A binder for this site on the antibiotic biosynthesis monooxygenase from Pseudomonadota faces a mixed surface. Nonpolar side chains lie among charged ones and exposed loop backbone, so covering the greasy parts also risks stripping water from polar groups that then need new partners. Every structure and binding outcome here comes from computation, with nothing measured.

The target sequence is: MSRVAVPEDCVVVAFVSQRADEDPAYERMARRMLELAQEQPGFLAVESVRGADGLGITLSYWVDQASAAAWGTHPEHREAQRLGHERWYRWHDIRVMRLLSSRSGAGVTPPEPPPGPA

The starting design, a helical minibinder of 88 residues, is: SAAELAAARREARREMREFFRMILRVYRAARRGASDEEKRRLRRELRERYRRMIRALRELRRLSGDADLEDQEKQFRRIKRRALRLLQ

Each variant is made from the best design so far, called the template.

Against the template, the Y27L/R31M variant is predicted to lose heavily on affinity. On binder helix 1, Y27 rests against target P41, G42 and V63 and hydrogen-bonds to the G42 backbone, while R31 forms a salt bridge with target D64 and a hydrogen bond with S67. Neither nonpolar replacement can make those polar bonds, and no reliable binding mode emerges.

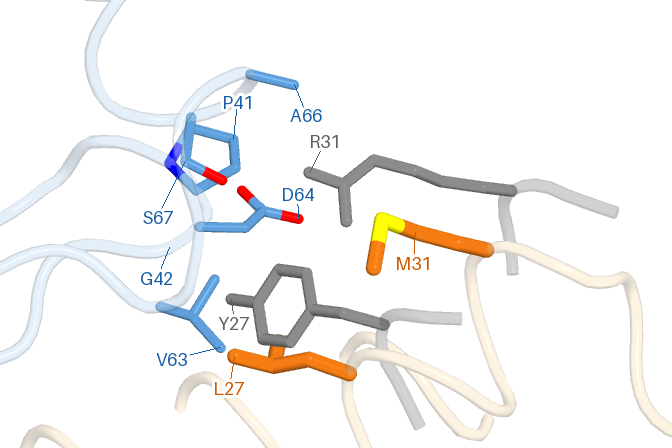
Y27L and R31M near target P41, G42, V63, D64 and S67, with old side chains gray, new ones orange and target residues blue. Only one of the repeated predictions is pictured each time, with dashes for its possible hydrogen bonds; the description keeps to bonds found in a majority of the models.

The M16E/I79D variant is classed as strongly affinity-reducing in the prediction. Binder M16, on helix 1, touches target M1, and I79, on helix 3, meets target L44. Burying carboxylates against nonpolar partners is costly, which may explain why the binder no longer docks convincingly.

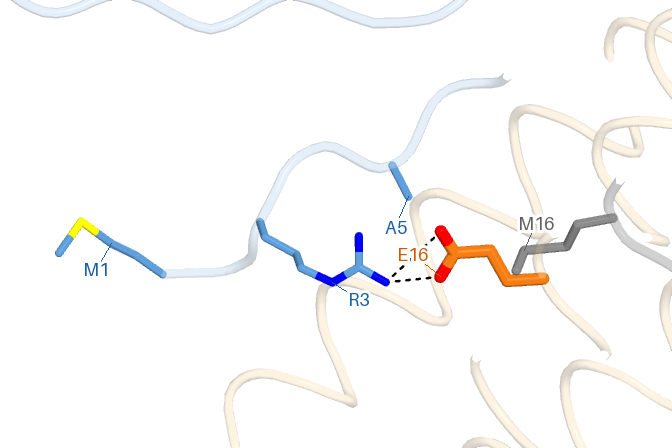
M16E near target M1, R3 and A5.

Next is R31Q/L60M, and the predicted call is much weaker binding. Glutamine removes the charge facing target D64, while methionine alters the helix 2 contact with target M1. The complex becomes uncertain, and the two effects cannot be separated.

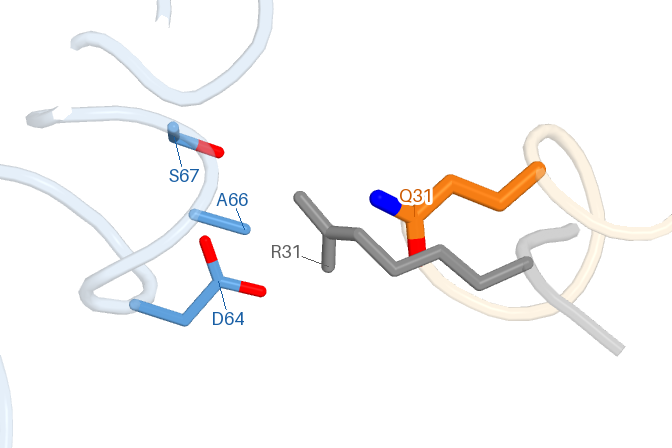
R31Q near target D64, A66 and S67.

Against the template, R31K ties on predicted affinity and is not kept. Lysine holds neither target D64 nor S67 steadily, and the binder shifts, its L24 reaching target P7 as its F76 leaves target A5. Arginine's exact bonds thus seem dispensable here, perhaps because the positive charge remains or the shift compensates.

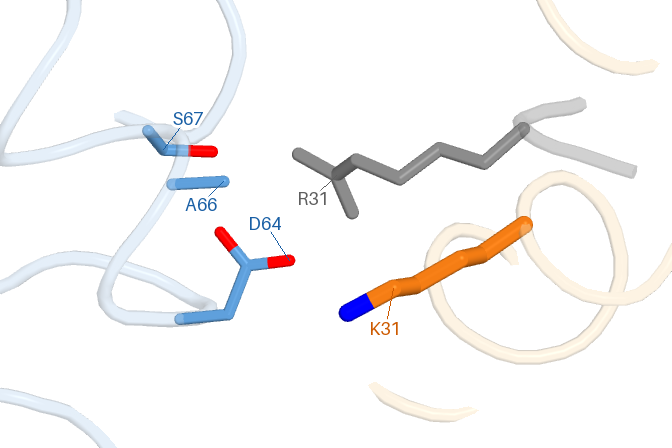
R31K near target D64, A66 and S67.

For M16Y/Q75M, the computed classification is strongly affinity-reducing. Binder Q75, on helix 3, hydrogen-bonds to the backbone of target L44, which methionine cannot imitate, and tyrosine puts a bulky ring by target M1. Either could account for the lack of a dependable pose.

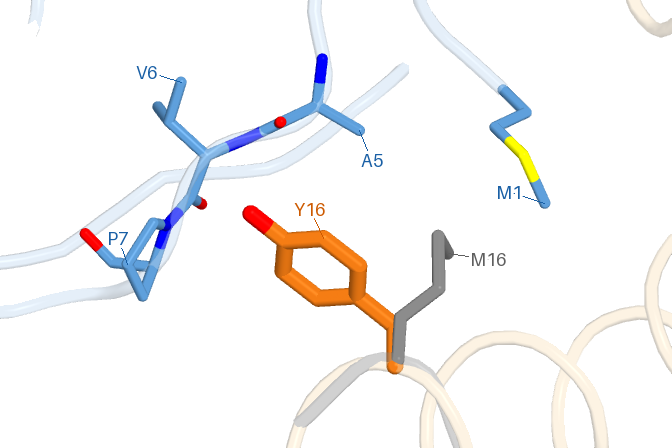
M16Y, laid onto the template's pose, near target M1, A5, V6 and P7.

With D71G/Q75I, the prediction is a large drop in binding. Binder D71 has no stable target partner, but glycine may loosen helix 3, and isoleucine gives up the bond to target L44. Both variants lacking Q75 fail to settle on the target, which suggests that its amide matters, though neither isolates it.

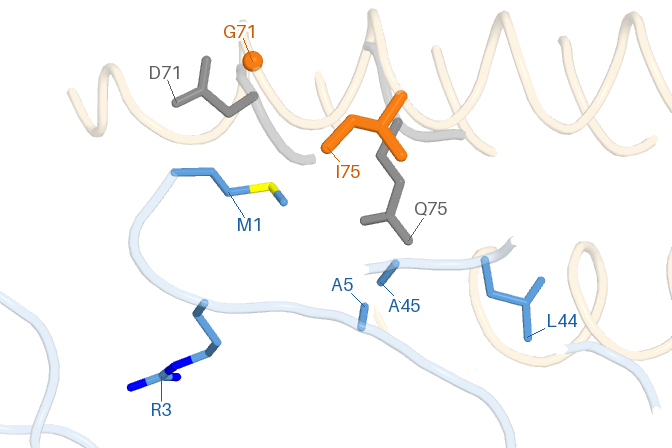
D71G and Q75I near target R3, A5, L44 and A45.

Against the template, R82V wins on predicted affinity. The helix 3 arginine hydrogen-bonds to the backbone of target Q38 and F43, whereas valine simply leans on target E39. Binder R78 now hydrogen-bonds to target Q38, and binder R81 forms a salt bridge with E39, so the shorter side chain may give its neighbours room to engage. R82V is carried forward.

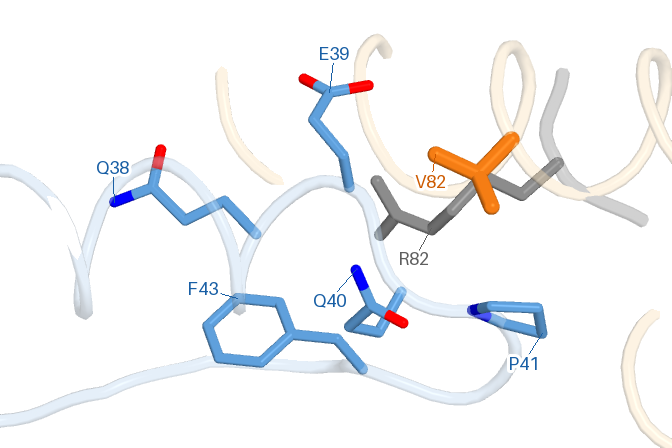
R82V near target Q38, E39, P41 and F43.

F20D is classed as sharply reducing modelled affinity. The ring of F20, on binder helix 1, lies across target A5, V6, P7 and L44. Aspartate offers that nonpolar patch a charge and far less surface, the likely reason that no credible complex forms.

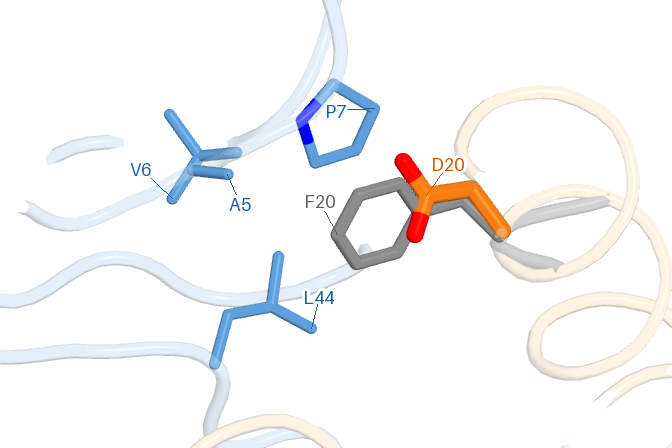
F20D, laid onto the template's pose, near target A5, V6, P7 and L44.

The predicted call for Q72L/E73I, on helix 3, is enhanced binding. In the template, Q72 only grazes target R3, V4 and A5. Leucine fits snugly against them, and binder D71 gains a hydrogen bond to the R3 backbone. Position 73 makes no lasting contact in either form, so leucine is the more obvious explanation, but it is not tested alone. Both mutations join the template.

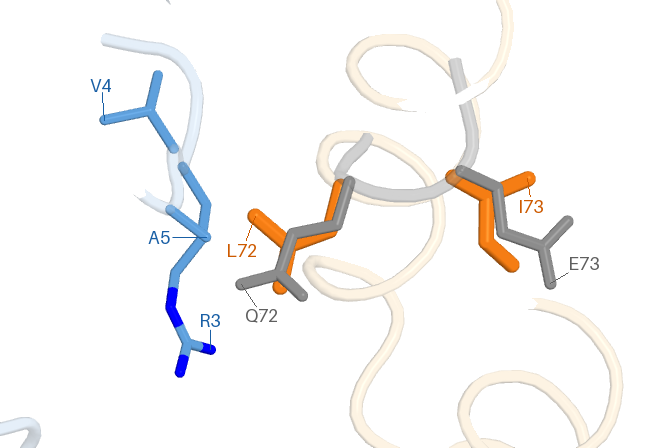
Q72L and E73I near target R3, V4 and A5.

Against this template, R81H is expected to lose on affinity. Histidine, shorter and mostly uncharged, gives up the salt bridge to target E39, and binder F76 also parts from target A5. The charge pair therefore appears to contribute.

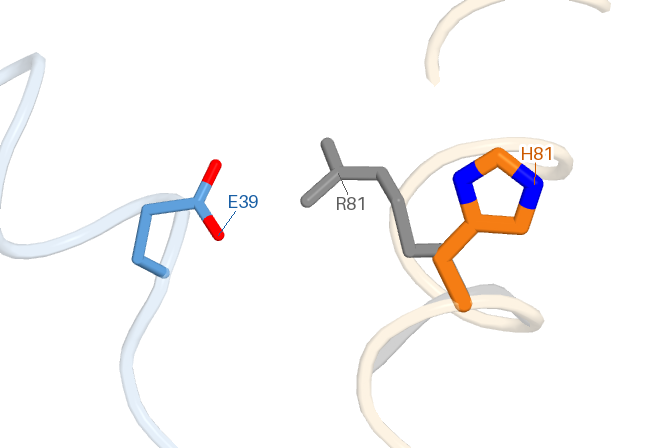
R81H near target E39.

The F20M/V82T variant is computed to be strongly affinity-reducing. Methionine keeps target P7 and L44 but misses A5 and V6, and threonine meets target P41 instead of E39. The binder shifts, and its D71 lets go of target S2 and R3. New contacts, from binder L24 to target P7 and binder Q75 to target F43, apparently cannot repay that loss of grip on the target's N-terminal segment.

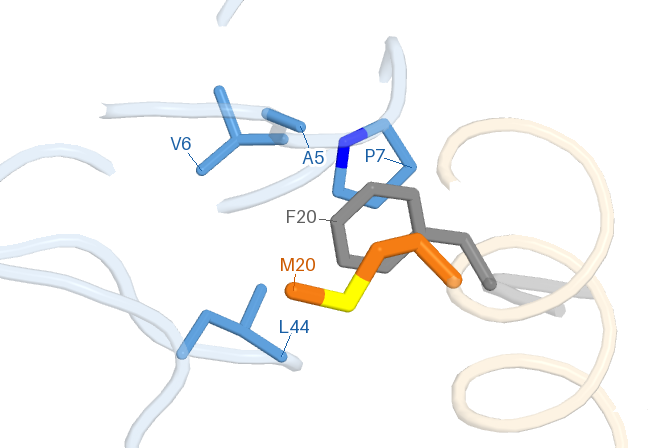
F20M near target A5, V6, P7 and L44.

For I79W, the prediction is far weaker binding. Tryptophan is hydrophobic, like the isoleucine that sits against target L44, yet the binder finds no well-defined placement. The large, rigid ring probably does not fit.

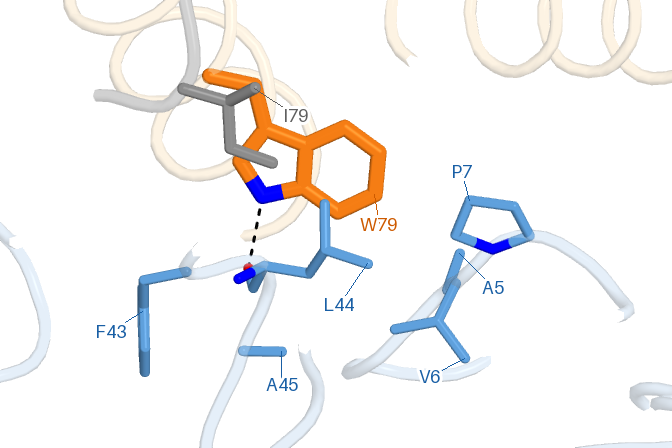
I79W near target A5, P7, F43 and L44.

Against the template, Y27E/R31Q loses on predicted affinity. Glutamate preserves the bond to the target G42 backbone and the contact with V63, but not the ring's cover of P41, while glutamine abandons target D64 and S67. Binder L86 picks up P41, but binder D71 and Q75 lose target R3 and V4, respectively. The complex survives, with changes too widespread to assign to one mutation.

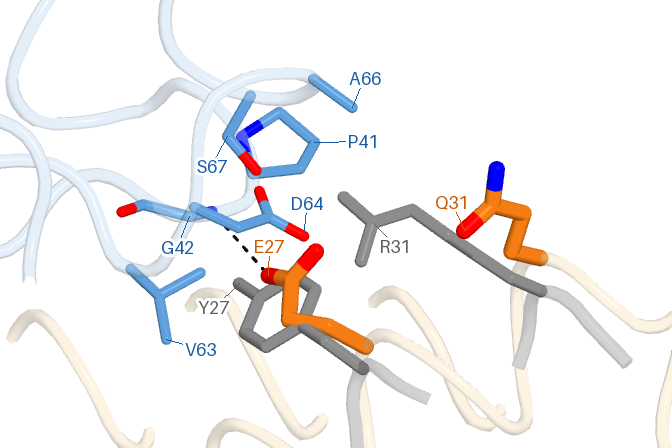
Y27E and R31Q near target P41, G42, V63, D64 and S67.

The computed class of R31K/L72E is strongly affinity-reducing. The template's contacts run from R31 to target D64 and S67 and from L72 to target R3, V4 and A5, and the variant has no trustworthy pose. Since R31K is tolerated on the starting design, suspicion falls on the charge replacing leucine, although the template has since changed.

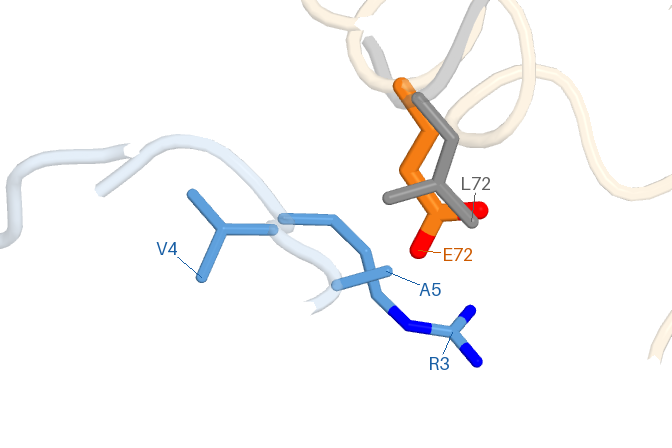
L72E, laid onto the template's pose, near target R3, V4 and A5.

For R31N alone, the predicted call is greatly reduced binding. Asparagine cannot form the salt bridge to target D64, and docking becomes uncertain. Read beside the lysine tie, this suggests that position 31 needs length, positive charge or both.

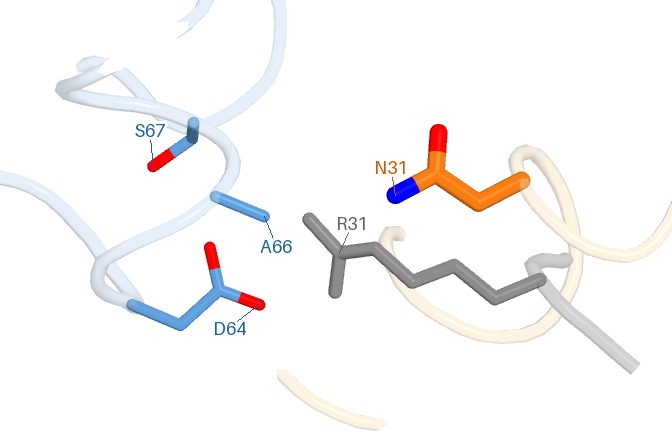
R31N near target D64, A66 and S67.

Against the template, E4A/L86G wins on modelled affinity. Neither position 4, on helix 1, nor 86, on helix 3, has a persistent target contact before or after. Elsewhere, binder I23, L24 and R31 settle against target V63, D64 and A66, respectively, while binder Y27 leaves V63. The contacts do not explain how the mutations bring this about. Both are carried forward.

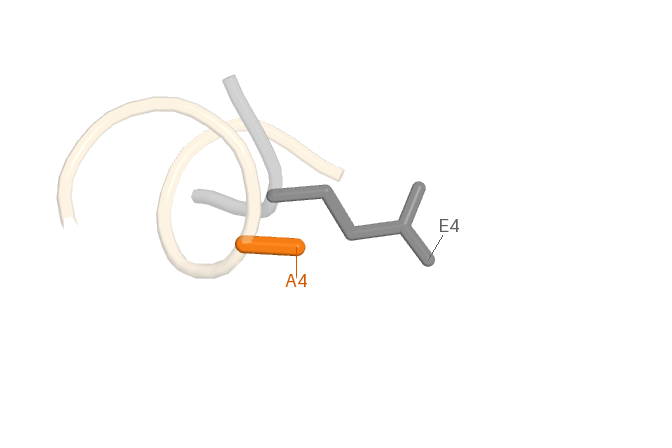
E4A, with no target residue close enough to be drawn.

R31N/I79K is classified as severely reducing predicted affinity. It removes the salt bridge to target D64 and the contact with A66, and places a charge by target L44, leaving no clear binding mode. R31N is already damaging alone, so this says little about lysine at 79.

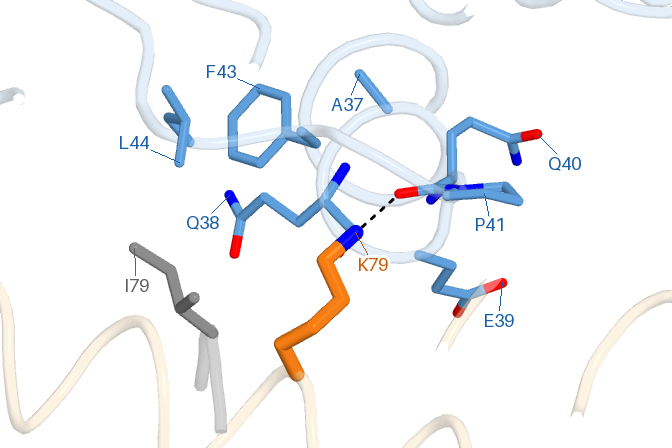
I79K near target Q38, E39, F43 and L44.

With I79M, the prediction is reduced binding. Methionine still reaches target L44, but binder I23 and L24 lose target V63 and D64, respectively. Branched, less flexible isoleucine may seat the bundle in a way that also keeps helix 1 close.

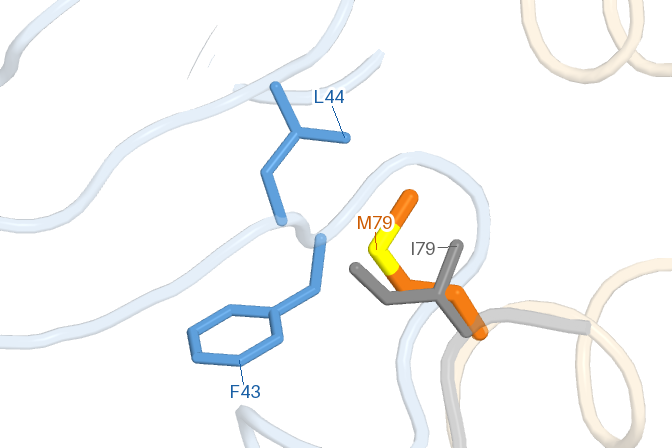
I79M near target F43 and L44.

The best design overall carries E4A, Q72L, E73I, R82V and L86G. It has a confidently modelled interface and is predicted to bind far better than the start.

Its sequence is: SAAALAAARREARREMREFFRMILRVYRAARRGASDEEKRRLRRELRERYRRMIRALRELRRLSGDADLEDLIKQFRRIKRVALRGLQ

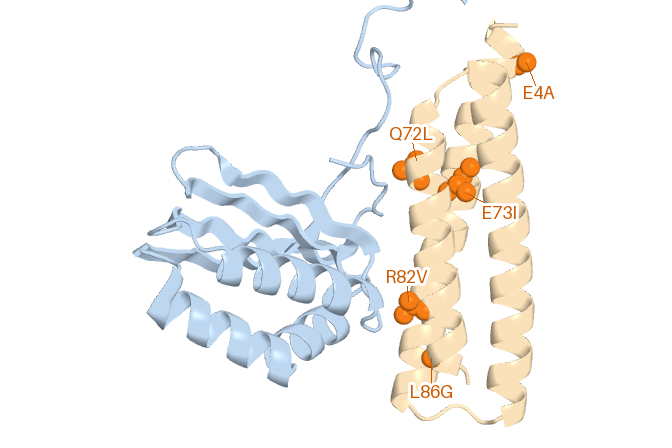
The final complex, with the target pale blue, the binder pale orange and side chains that differ from the start as orange spheres.

The predictions favor a binder with a closely fitted nonpolar centre: phenylalanine at 20 over target A5, V6, P7 and L44, isoleucine at 79 against target L44, and leucine at 72 along target R3 to A5. Around it, they favor side chains that satisfy exposed backbone, with Y27 bonding to target G42 and Q75 to target A5 and L44. The evidence for positions 27, 72 and 75 comes only from paired mutations.

At the edges, they favor long, positive side chains at binder 31 and 81, facing target D64 and E39, and a compact valine at 82. The changes to avoid are charge in the nonpolar centre, a bulkier or more flexible residue at 79, loss of the backbone-binding groups, and short, neutral replacements for the arginines at 31 and 81.